What stands out at this site is a phenylalanine on a target helix, exposed enough for a binder to press greasy side chains against it. A second phenylalanine, a lysine and an arginine sit close by, so a binder here has to handle both oily surface and positive charge. The target is a poly [ADP-ribose] polymerase from *Polarella glacialis*, possibly just one domain of it; enzymes of this family attach ADP-ribose units to proteins. The binder is an 80-residue miniprotein.

Target: MQADMSKASLFDYAAITAQADLWARKVLPSGLQFYANPGLGDPTCPAAKKYEAGVGALGCADTSQAEFAWHGTGTLAGVQSICWDNLNPALRRGQSYGAGEYFSVAATNSFSFAKGTGYLIVCLLLTGPHKSTHATIRVVNNPQTGTAMYCLPVGVVDYIGSGDPQLNGSGRLLL

Starting binder: RRRRIRILLGWPDDDISDEELERYEELTAEALQSLSRRQLRRLADFIASIGDEIDDGPVFLDIEFDEDDDDRELRFRRRR

This is the structural model for those sequences.
């Protein structure tokens, strides 16, 4: 409900997180648990720092220049790593729709790539010439240097009841 | 009561129109909303078991389940 009401600053992580939670609940079945990325409250979080560099590089003003999308990855460690460090352009596979990191605004495509982890990552994608659209698929061509990212991992949805993904960072084994 | 839902796994190829993709996205959302958490865990385990096949191209999966009794065994049937 609140996610549809107003523009927010691209650095208002509390508002962005609340909007992501509401957006995810519209797309997935009710009763699923949303876990906010605690890295967004940590000023040392590389995922947020890279995103902030991306906002600056693109000159985006507010969330009207962004959209939510899903990303699936095959391991819990990968989910935890992405939330802390952001996506990694060096780990690209496929690329059928061009160079970039791949997302979907529908859970269907990302669900396939979660491959039994039971988690999907909610990301905020900055709009611009770096992002292309192919039906529900979004391709975000992040700089290969990895120092700026045009995407932000905002939170994680547990769609099978696996429990808290423990997004505390530091690469600890969780669960 | 007994239902069968066909879903698409993996990235679509050139033979799948945007209209067909939207239809499969609706069917996948319906499956996610219709299955119990236990059934979803079984589906996730199955998807993990065929991950290499999914990476090679789209996989059509028929999910058969009982809406009224989540203790009933899920059945999965792959189609290419």
């Amino acid at each position: 409900m609140q996610a549809d009401m107003s523009k927010a600053s691209l650095f208002d992580y509390a508002a962005i997180t609340a909007q992501a939670d509401l957006w995810a609940r519209k797309v997935l079945p009710s009763g699923l648990q949303f876990y906010a990325n605690p890295g967004l409250g940590d000023p040392t979080c590389p995922a947020a720092k890279k995103y902030e560099a991306g906002v600056g590089a693109l000159g985006c003003a507010d969330t009207s220049q962004a959209e939510f999308a899903w990303h699936g990855t095959g391991t819990l460690a990968g989910v935890q790593s992405i939330c802390w460090d952001n996506l990694n352009p060096a780990l690209r596979r496929g690329q059928s729709y061009g160079a970039g990191e791949y997302f979907s605004v529908a859970a269907t495509n990302s669900f396939s790539f979660a491959k039994g982890t039971g988690y999907l990552i909610v990301c905020l994608l900055l709009t611009g010439p770096h992002k292309s659209t192919h039906a529900t698929i979004r391709v975000v061509n992040n700089p290969q240097t990895g120092t700026a990212m045009y995407c932000l991992p905002v939170g994680v949805v547990d769609y099978i009841g696996s429990g808290d993904p423990q997004l505390n960072g530091s690469g600890r084994l969780l669960l | 009561r007994r239902r069968r839902i066909r879903i698409l796994l993996g990235w679509p190829d050139d033979d799948i129109s945007d209209e067909e993709l939207e239809r499969y996205e609706e069917l996948t959302a319906e499956a996610l909303q219709s299955l119990s958490r236990r059934q979803l865990r079984r589906l996730a385990d199955f998807i993990a078991s065929i991950g290499d096949e999914i990476d090679d191209g789209p996989v059509f999966l028929d999910i058969e389940f009982d809406e009224d009794d989540d203790d009933r065994e899920l059945r999965f049937r792959r189609r290419r």

On the target, those residues are F111, F113, K115 and R93. Structures and outcomes alike are computed: each call of better or worse is a prediction read from a modelled interface, not a measurement. Each step below is compared with the best design so far.

The first step is L9E/R37M. In the binder, L9 lies on the first strand and rests against the target's F111 and S112, while R37, on helix 2, sits against G161. The result is a predicted loss, so the starting design stays. Neither new side chain gets a placement worth trusting. A likely reason is that glutamate puts a charge where leucine had been meeting an oily ring.

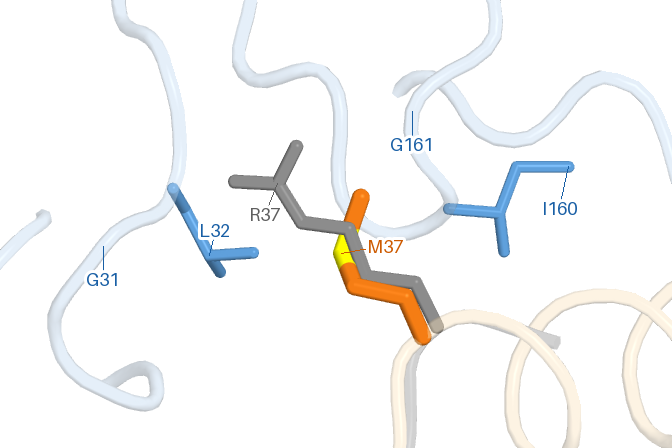
Close-up of R37M laid onto the earlier design's pose, with the old side chain gray, the new one orange and the target's G31, L32, I160 and G161 blue. Only one of the repeated predictions is pictured each time, with dashes for its possible hydrogen bonds; some don't hold up in repeat predictions, and the text doesn't count them.

Next comes E25P/T28F/D55S. E25, on binder helix 1, touches A106, T108 and T136 and hydrogen-bonds to T136. T28, one turn along, leans on T108, and D55 on helix 3 forms salt bridges with R93 and K115. This is another predicted loss, and none of the three is kept. The model offers no reliable pose for the variant. Proline is a poor fit inside a helix, which may be part of the problem.

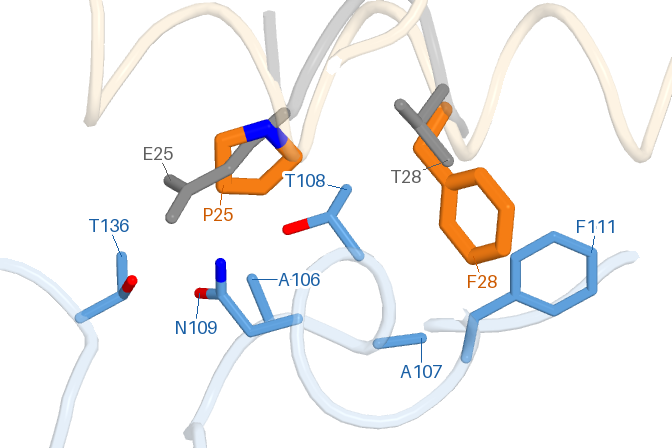
Close-up of E25P and T28F laid onto the earlier design's pose, with the target's A106, A107, T108, N109, F111 and T136.

Now L9Q/G10Q/A48W. L9 still covers F111 and S112, G10 uses its backbone to hydrogen-bond to N109 and S112, and A48 on helix 2 only grazes K115 and G116. The trio brings a predicted loss and is dropped. Its contacts can't be read with confidence. Polar glutamine is probably a weaker partner than leucine for F111, though the three swaps can't be separated.

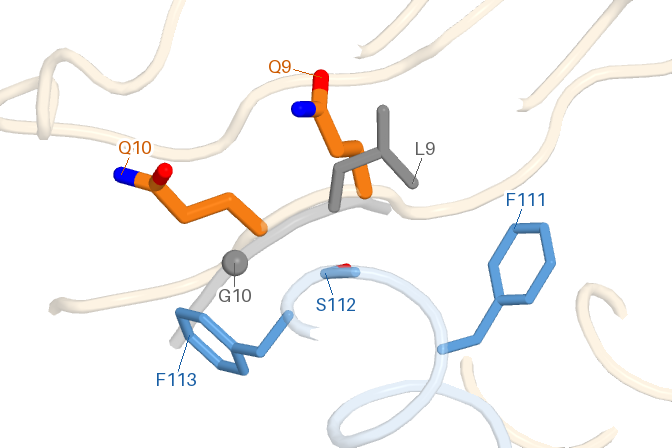
Close-up of L9Q and G10Q laid onto the earlier design's pose, with the target's F111, S112 and F113.

The following step is E25D/L40T/I54K. E25 has the threonine contacts described above, L40 on helix 2 sits against I160, and I54 on helix 3 skims S112 and F113. Again there is a predicted loss, and the starting design holds. No new contact is dependable. Aspartate keeps the charge of glutamate but is shorter, so it may not reach T136 as well.

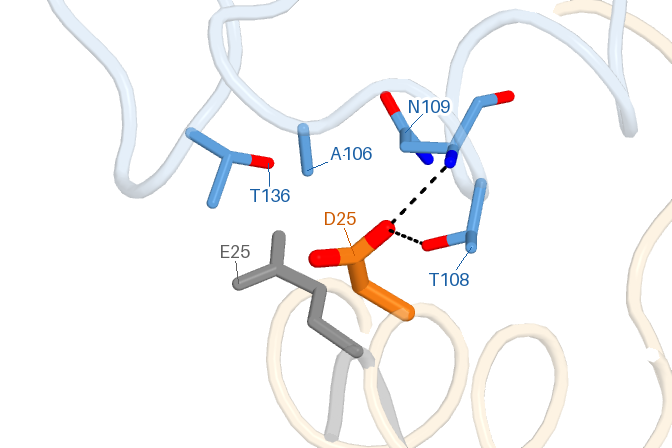
Close-up of E25D, with the target's A106, T108, N109 and T136.

Q33R/A48E is next. Q33, on helix 1, rests on P29 of the target, and A48 has its slight contact with K115 and G116. This pair gives a predicted gain, so both swaps carry forward. R33 now just brushes P29, while the side chain of E48 hydrogen-bonds to the backbone of G116. That new bond is the likelier contributor, since alanine has no polar side chain to offer, but the pair was never split.

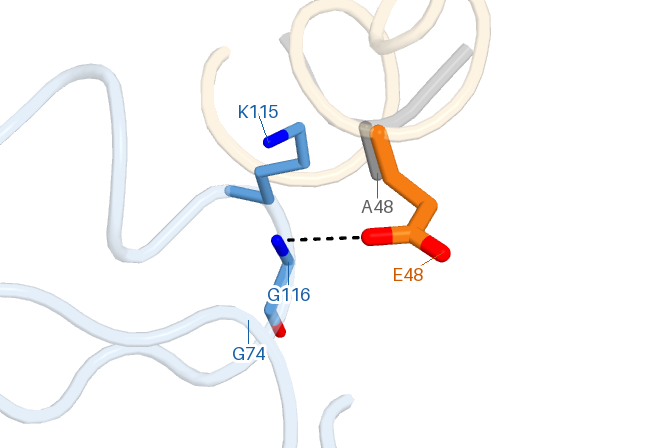
Close-up of A48E, with the target's G74, K115 and G116.

On that design, the next step is L9Y/L32E/D55N. L9 now leans on S112, L32 on helix 1 covers P29 and F111, and D55 holds a salt bridge with K115. The outcome is a large predicted loss, and all three are discarded. The model can't place the new side chains convincingly. L32E probably hurts by setting a charge against F111.

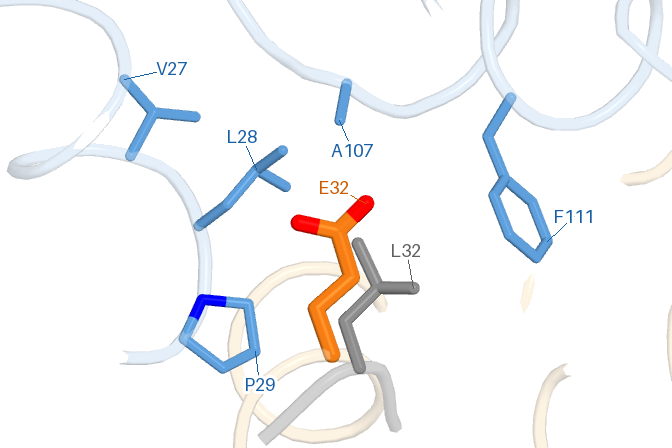
Close-up of L32E laid onto the earlier design's pose, with the target's V27, L28, P29, A107 and F111.

Then P12W/R37T/L40W. P12, in the loop after the first strand, sits against Y97 and I137. R37 touches I160 and G161 and its side chain hydrogen-bonds to the backbone of G31; L40 lightly meets Y159 and I160. The prediction is a large loss, and the best design so far is unchanged. The variant's pose is too uncertain to interpret. Tryptophan is far bulkier than proline, so crowding at position 12 is a fair guess.

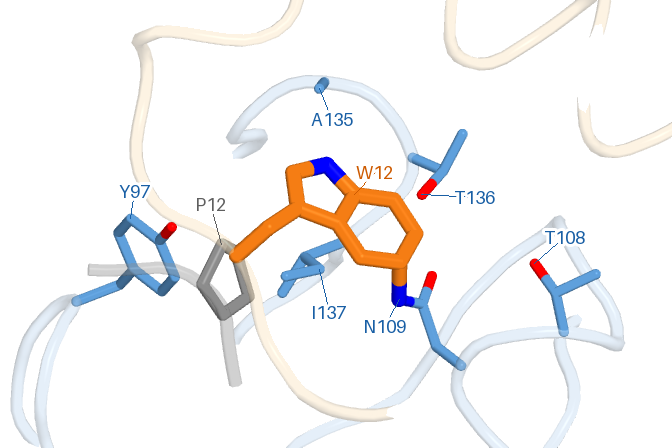
Close-up of P12W, with the target's Y97, T108, N109, A135, T136 and I137.

P12K/D45T/D55N returns to two of those positions. P12 still covers Y97 and I137, D45 on helix 2 has no lasting contact with the target, and D55 pairs with K115. Here too the predicted loss is large, and nothing is kept. There are no new contacts to rely on. Asparagine has no negative charge, so D55N would give up the salt bridge to K115.

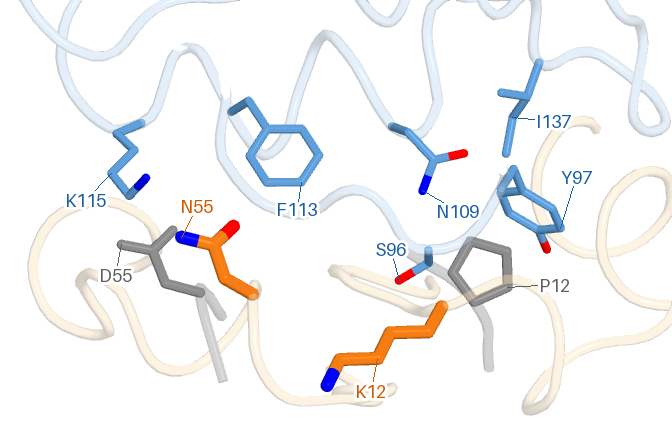
Close-up of P12K and D55N laid onto the earlier design's pose, with the target's S96, Y97, N109, F113, K115 and I137.

The next step, D18L/R41Y/D55N, includes that asparagine again. D18, at the start of helix 1, rests on A135. R41 on helix 2 packs against I160, and its side chain hydrogen-bonds to the backbone of I160 and G161. D55 has its salt bridge with K115. The combination takes a large predicted loss and is set aside, with no trustworthy arrangement to examine. Tyrosine lacks arginine's positive charge and long, flexible arm, so it may be a poor stand-in at 41.

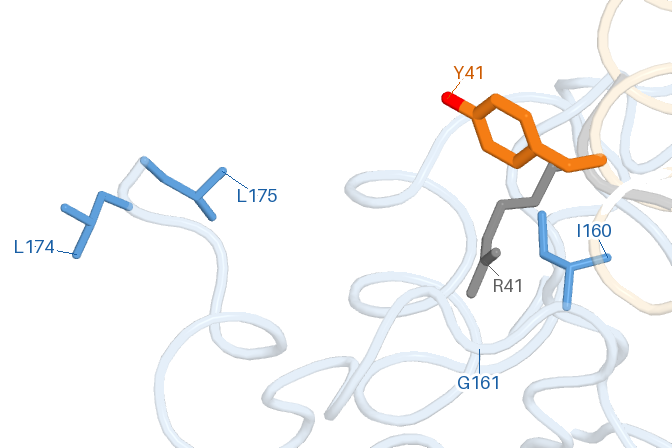
Close-up of R41Y, with the target's I160, G161, L174 and L175.

L40V/G51Q looks gentler on paper. L40 makes light contact with Y159 and I160, and G51, in the loop before helix 3, just meets K115. Yet the predicted loss is large, and both are rejected. The model has no firm pose for either residue. Those faint original contacts don't explain a drop of this size.

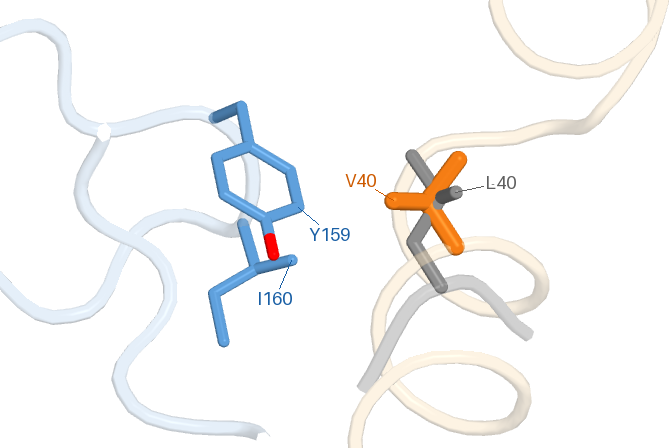
Close-up of L40V, with the target's Y159 and I160.

W11F/E25I/I47F is a mostly greasy set. W11, in the loop beside G10, nestles among Y102, N109, F113 and I137. E25 touches A106, T108 and T136, and I47 on helix 2 meets F111, S112 and K115. It ends in a predicted loss, leaving the best design so far in place. The new contacts are unresolved. Phenylalanine is smaller than tryptophan, so it may fill the space among those four residues less well.

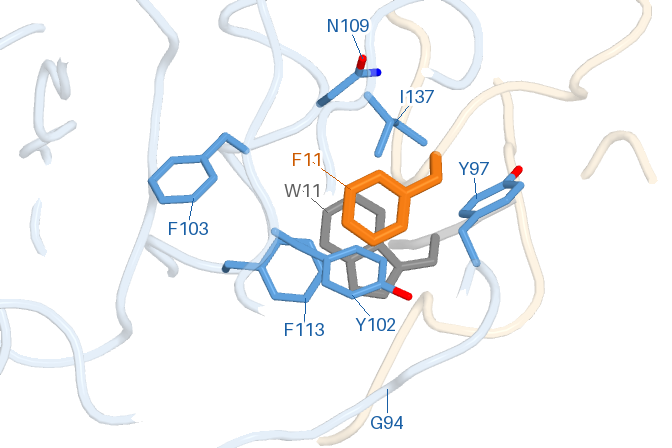
Close-up of W11F, with the target's G94, Y97, Y102, F103, N109, F113 and I137.

Next is A44V/D45S/I54V. A44, on helix 2, sits against G116, D45 has no steady partner on the target, and I54 lightly touches F113. The model returns a large predicted loss, and the swaps go no further. It also gives no confident view of the new contacts. Valine's extra bulk may be unwelcome against G116, though I54V could matter as well.

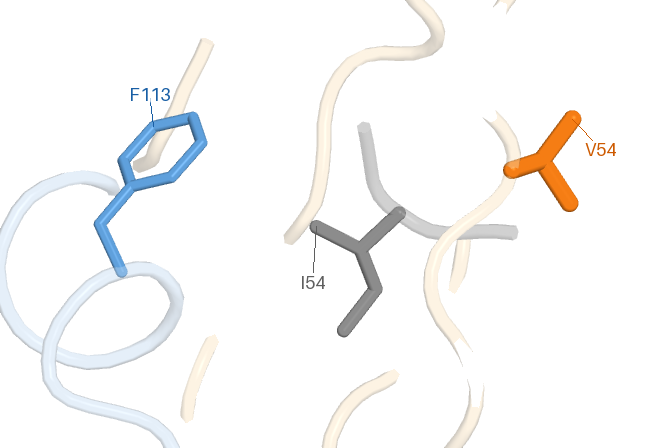
Close-up of I54V laid onto the earlier design's pose, with the target's F113.

D18F/A44W/D55Y revisits three positions. D18 leans on A135, A44 on G116, and D55 is paired with K115. The call is a predicted loss, so all three original residues remain. Where the new side chains would settle is unclear. Tyrosine can't supply the negative charge that D55 offers K115, a plausible reason for at least part of the drop.

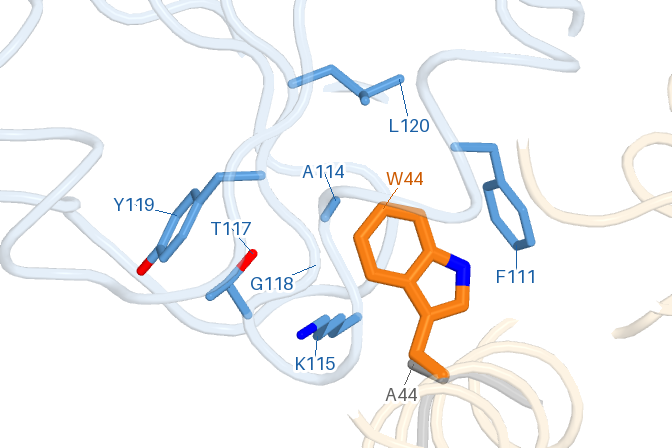
Close-up of A44W, with the target's F111, A114, K115, T117, G118, Y119 and L120.

The next step is Y24H/L32F/D45E. Y24 on helix 1 grazes T108, L32 covers P29 and F111, and D45 has no steady contact. This set also gives a predicted loss and is not adopted. This time the contacts can be read: F32 touches L28, P29, A107, F111 and Y159, more than leucine did, while H24 and E45 have no lasting contact. Elsewhere, G10's backbone bond to N109 and E48's side-chain bond to the backbone of G116 disappear. Losing those polar contacts may outweigh what the larger ring adds.

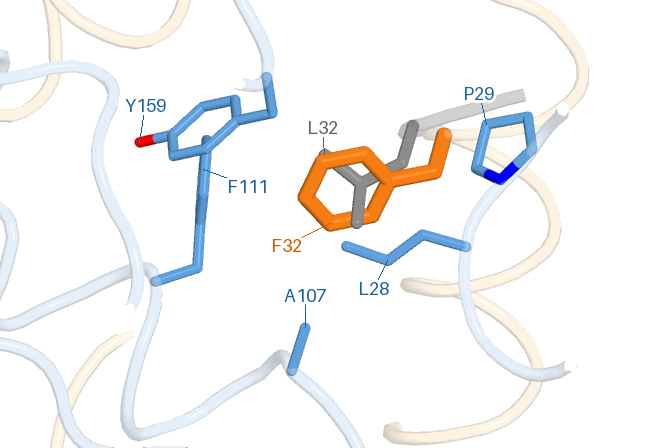
Close-up of L32F, with the target's L28, P29, A107, F111 and Y159.

D14P/L40R/D55E follows. D14, in the loop before helix 1, has no steady target contact, L40 lightly meets Y159 and I160, and D55 bridges to K115. The result is a predicted gain, and all three carry forward. P14 now rests on S96 and Y97. R40 covers P29 and I160, and its side chain hydrogen-bonds to the backbone of Y159. E55 sits against R93 and F113, while nearby D52 takes up a salt bridge with K115 and I54 settles on S112 and F113. In exchange, R37 loses its bond to G31 and A44 its contact with G116. Arginine's long polar side chain probably helps at 40, but the credit is shared.

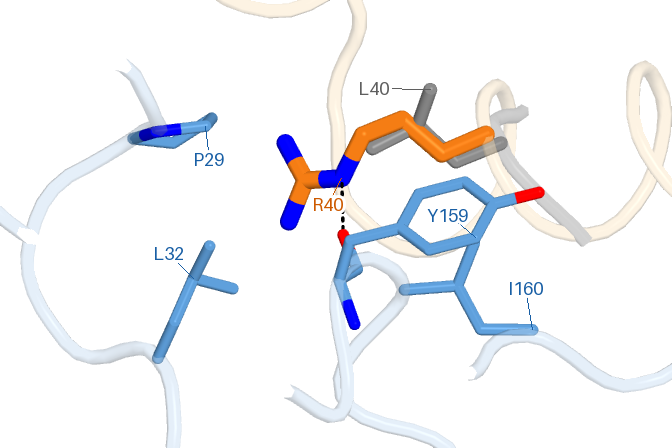
Close-up of L40R, with the target's P29, L32, Y159 and I160.

From there, the next step is D18L/E48Q/I54H. D18 rests on A135, E48 touches K115 and hydrogen-bonds to the backbone of G116, and I54 packs against S112 and F113. The verdict is a predicted loss, and the three are dropped. L18 still meets A135, and Q48 keeps both of E48's contacts. H54, however, has no steady contact, and E25 loses its touch on T108. Replacing oily isoleucine with a more polar ring beside F113 is the likeliest weak point.

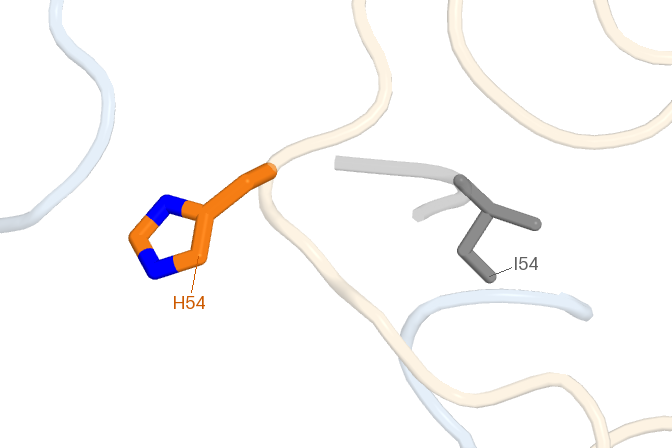
Close-up of I54H, with the old binder laid onto the new pose and no target residue close enough to be drawn.

L32Y/E55D/D69S comes next. L32 rests on F111, E55 on R93 and F113, and D69, in a loop, has no steady contact with the target. The set brings a large predicted gain, and all three are kept. Y32 covers both F111 and Y159, D55 keeps R93 but not F113, and S69 still touches nothing steadily. W11 also reaches Y97, and I16 packs on H134 and bonds to it through its backbone. G10 gives up its bond to N109, and D18 and L21 leave A135. An aromatic ring suits F111 and Y159, but F32 reached both in a losing set, so the ring alone doesn't explain the gain.

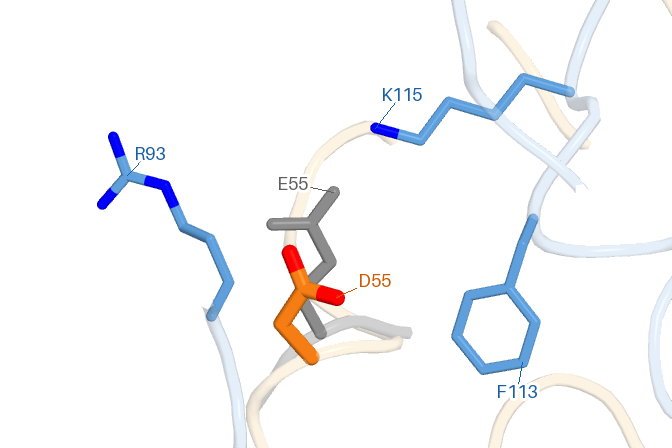
Close-up of E55D, with the target's R93, F113 and K115.

This last variant is the best design overall, with a large predicted gain over the start and a confidently modelled interface. It differs from the start by D14P, L32Y, Q33R, L40R, A48E and D69S; position 55 is aspartate again.

Final binder: RRRRIRILLGWPDPDISDEELERYEELTAEAYRSLSRRQRRRLADFIESIGDEIDDGPVFLDIEFDEDSDDRELRFRRRR

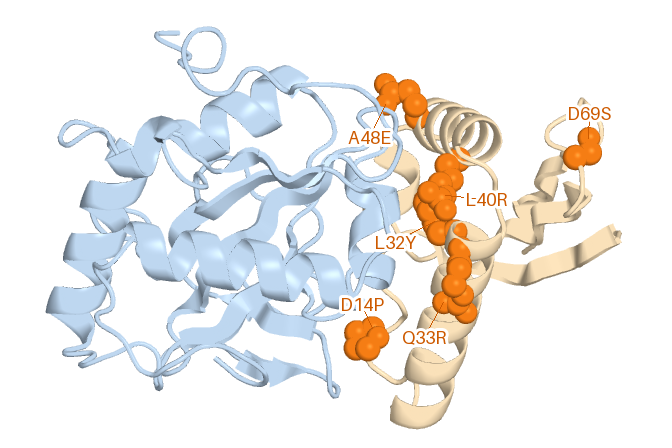
The whole final complex, with the target pale blue, the binder pale orange and the side chains that differ from the start shown as orange spheres.

So what does this target want from a binder? Most swaps were tested in company, so treat these as what the predictions favor, not as rules.

Around F111, S112 and F113, they favor oily or aromatic side chains. Keep leucine at 9, isoleucine at 47 and 54, and tryptophan at 11, where the ring also meets Y97, Y102 and I137. Tyrosine is the best choice seen at 32; glutamate and phenylalanine there both came in losing sets. Keep P12 too, since neither tryptophan nor lysine fared well in its place.

Near R93 and K115, they favor acids. Position 55 appears in improved designs as either aspartate or glutamate, while asparagine, serine and tyrosine all sit in losing sets. D52 supplies the salt bridge to K115 in the final model. Glutamate at 48 is a good choice beside G116, although glutamine made the same contacts, so its charge may not be what counts. Keep E25 by T136 and N109: proline, aspartate and isoleucine all arrived with losses.

Along I160, they favor long, positively charged side chains: R37, R41 and the new R40. At 40, threonine, valine and tryptophan all belonged to losing sets.

Avoid charge pressed against F111, bulk at A44 where the helix meets G116, and the loss of acids facing K115. And don't count contacts alone: F32 touched more of the target than leucine did, yet its set was still predicted to be worse.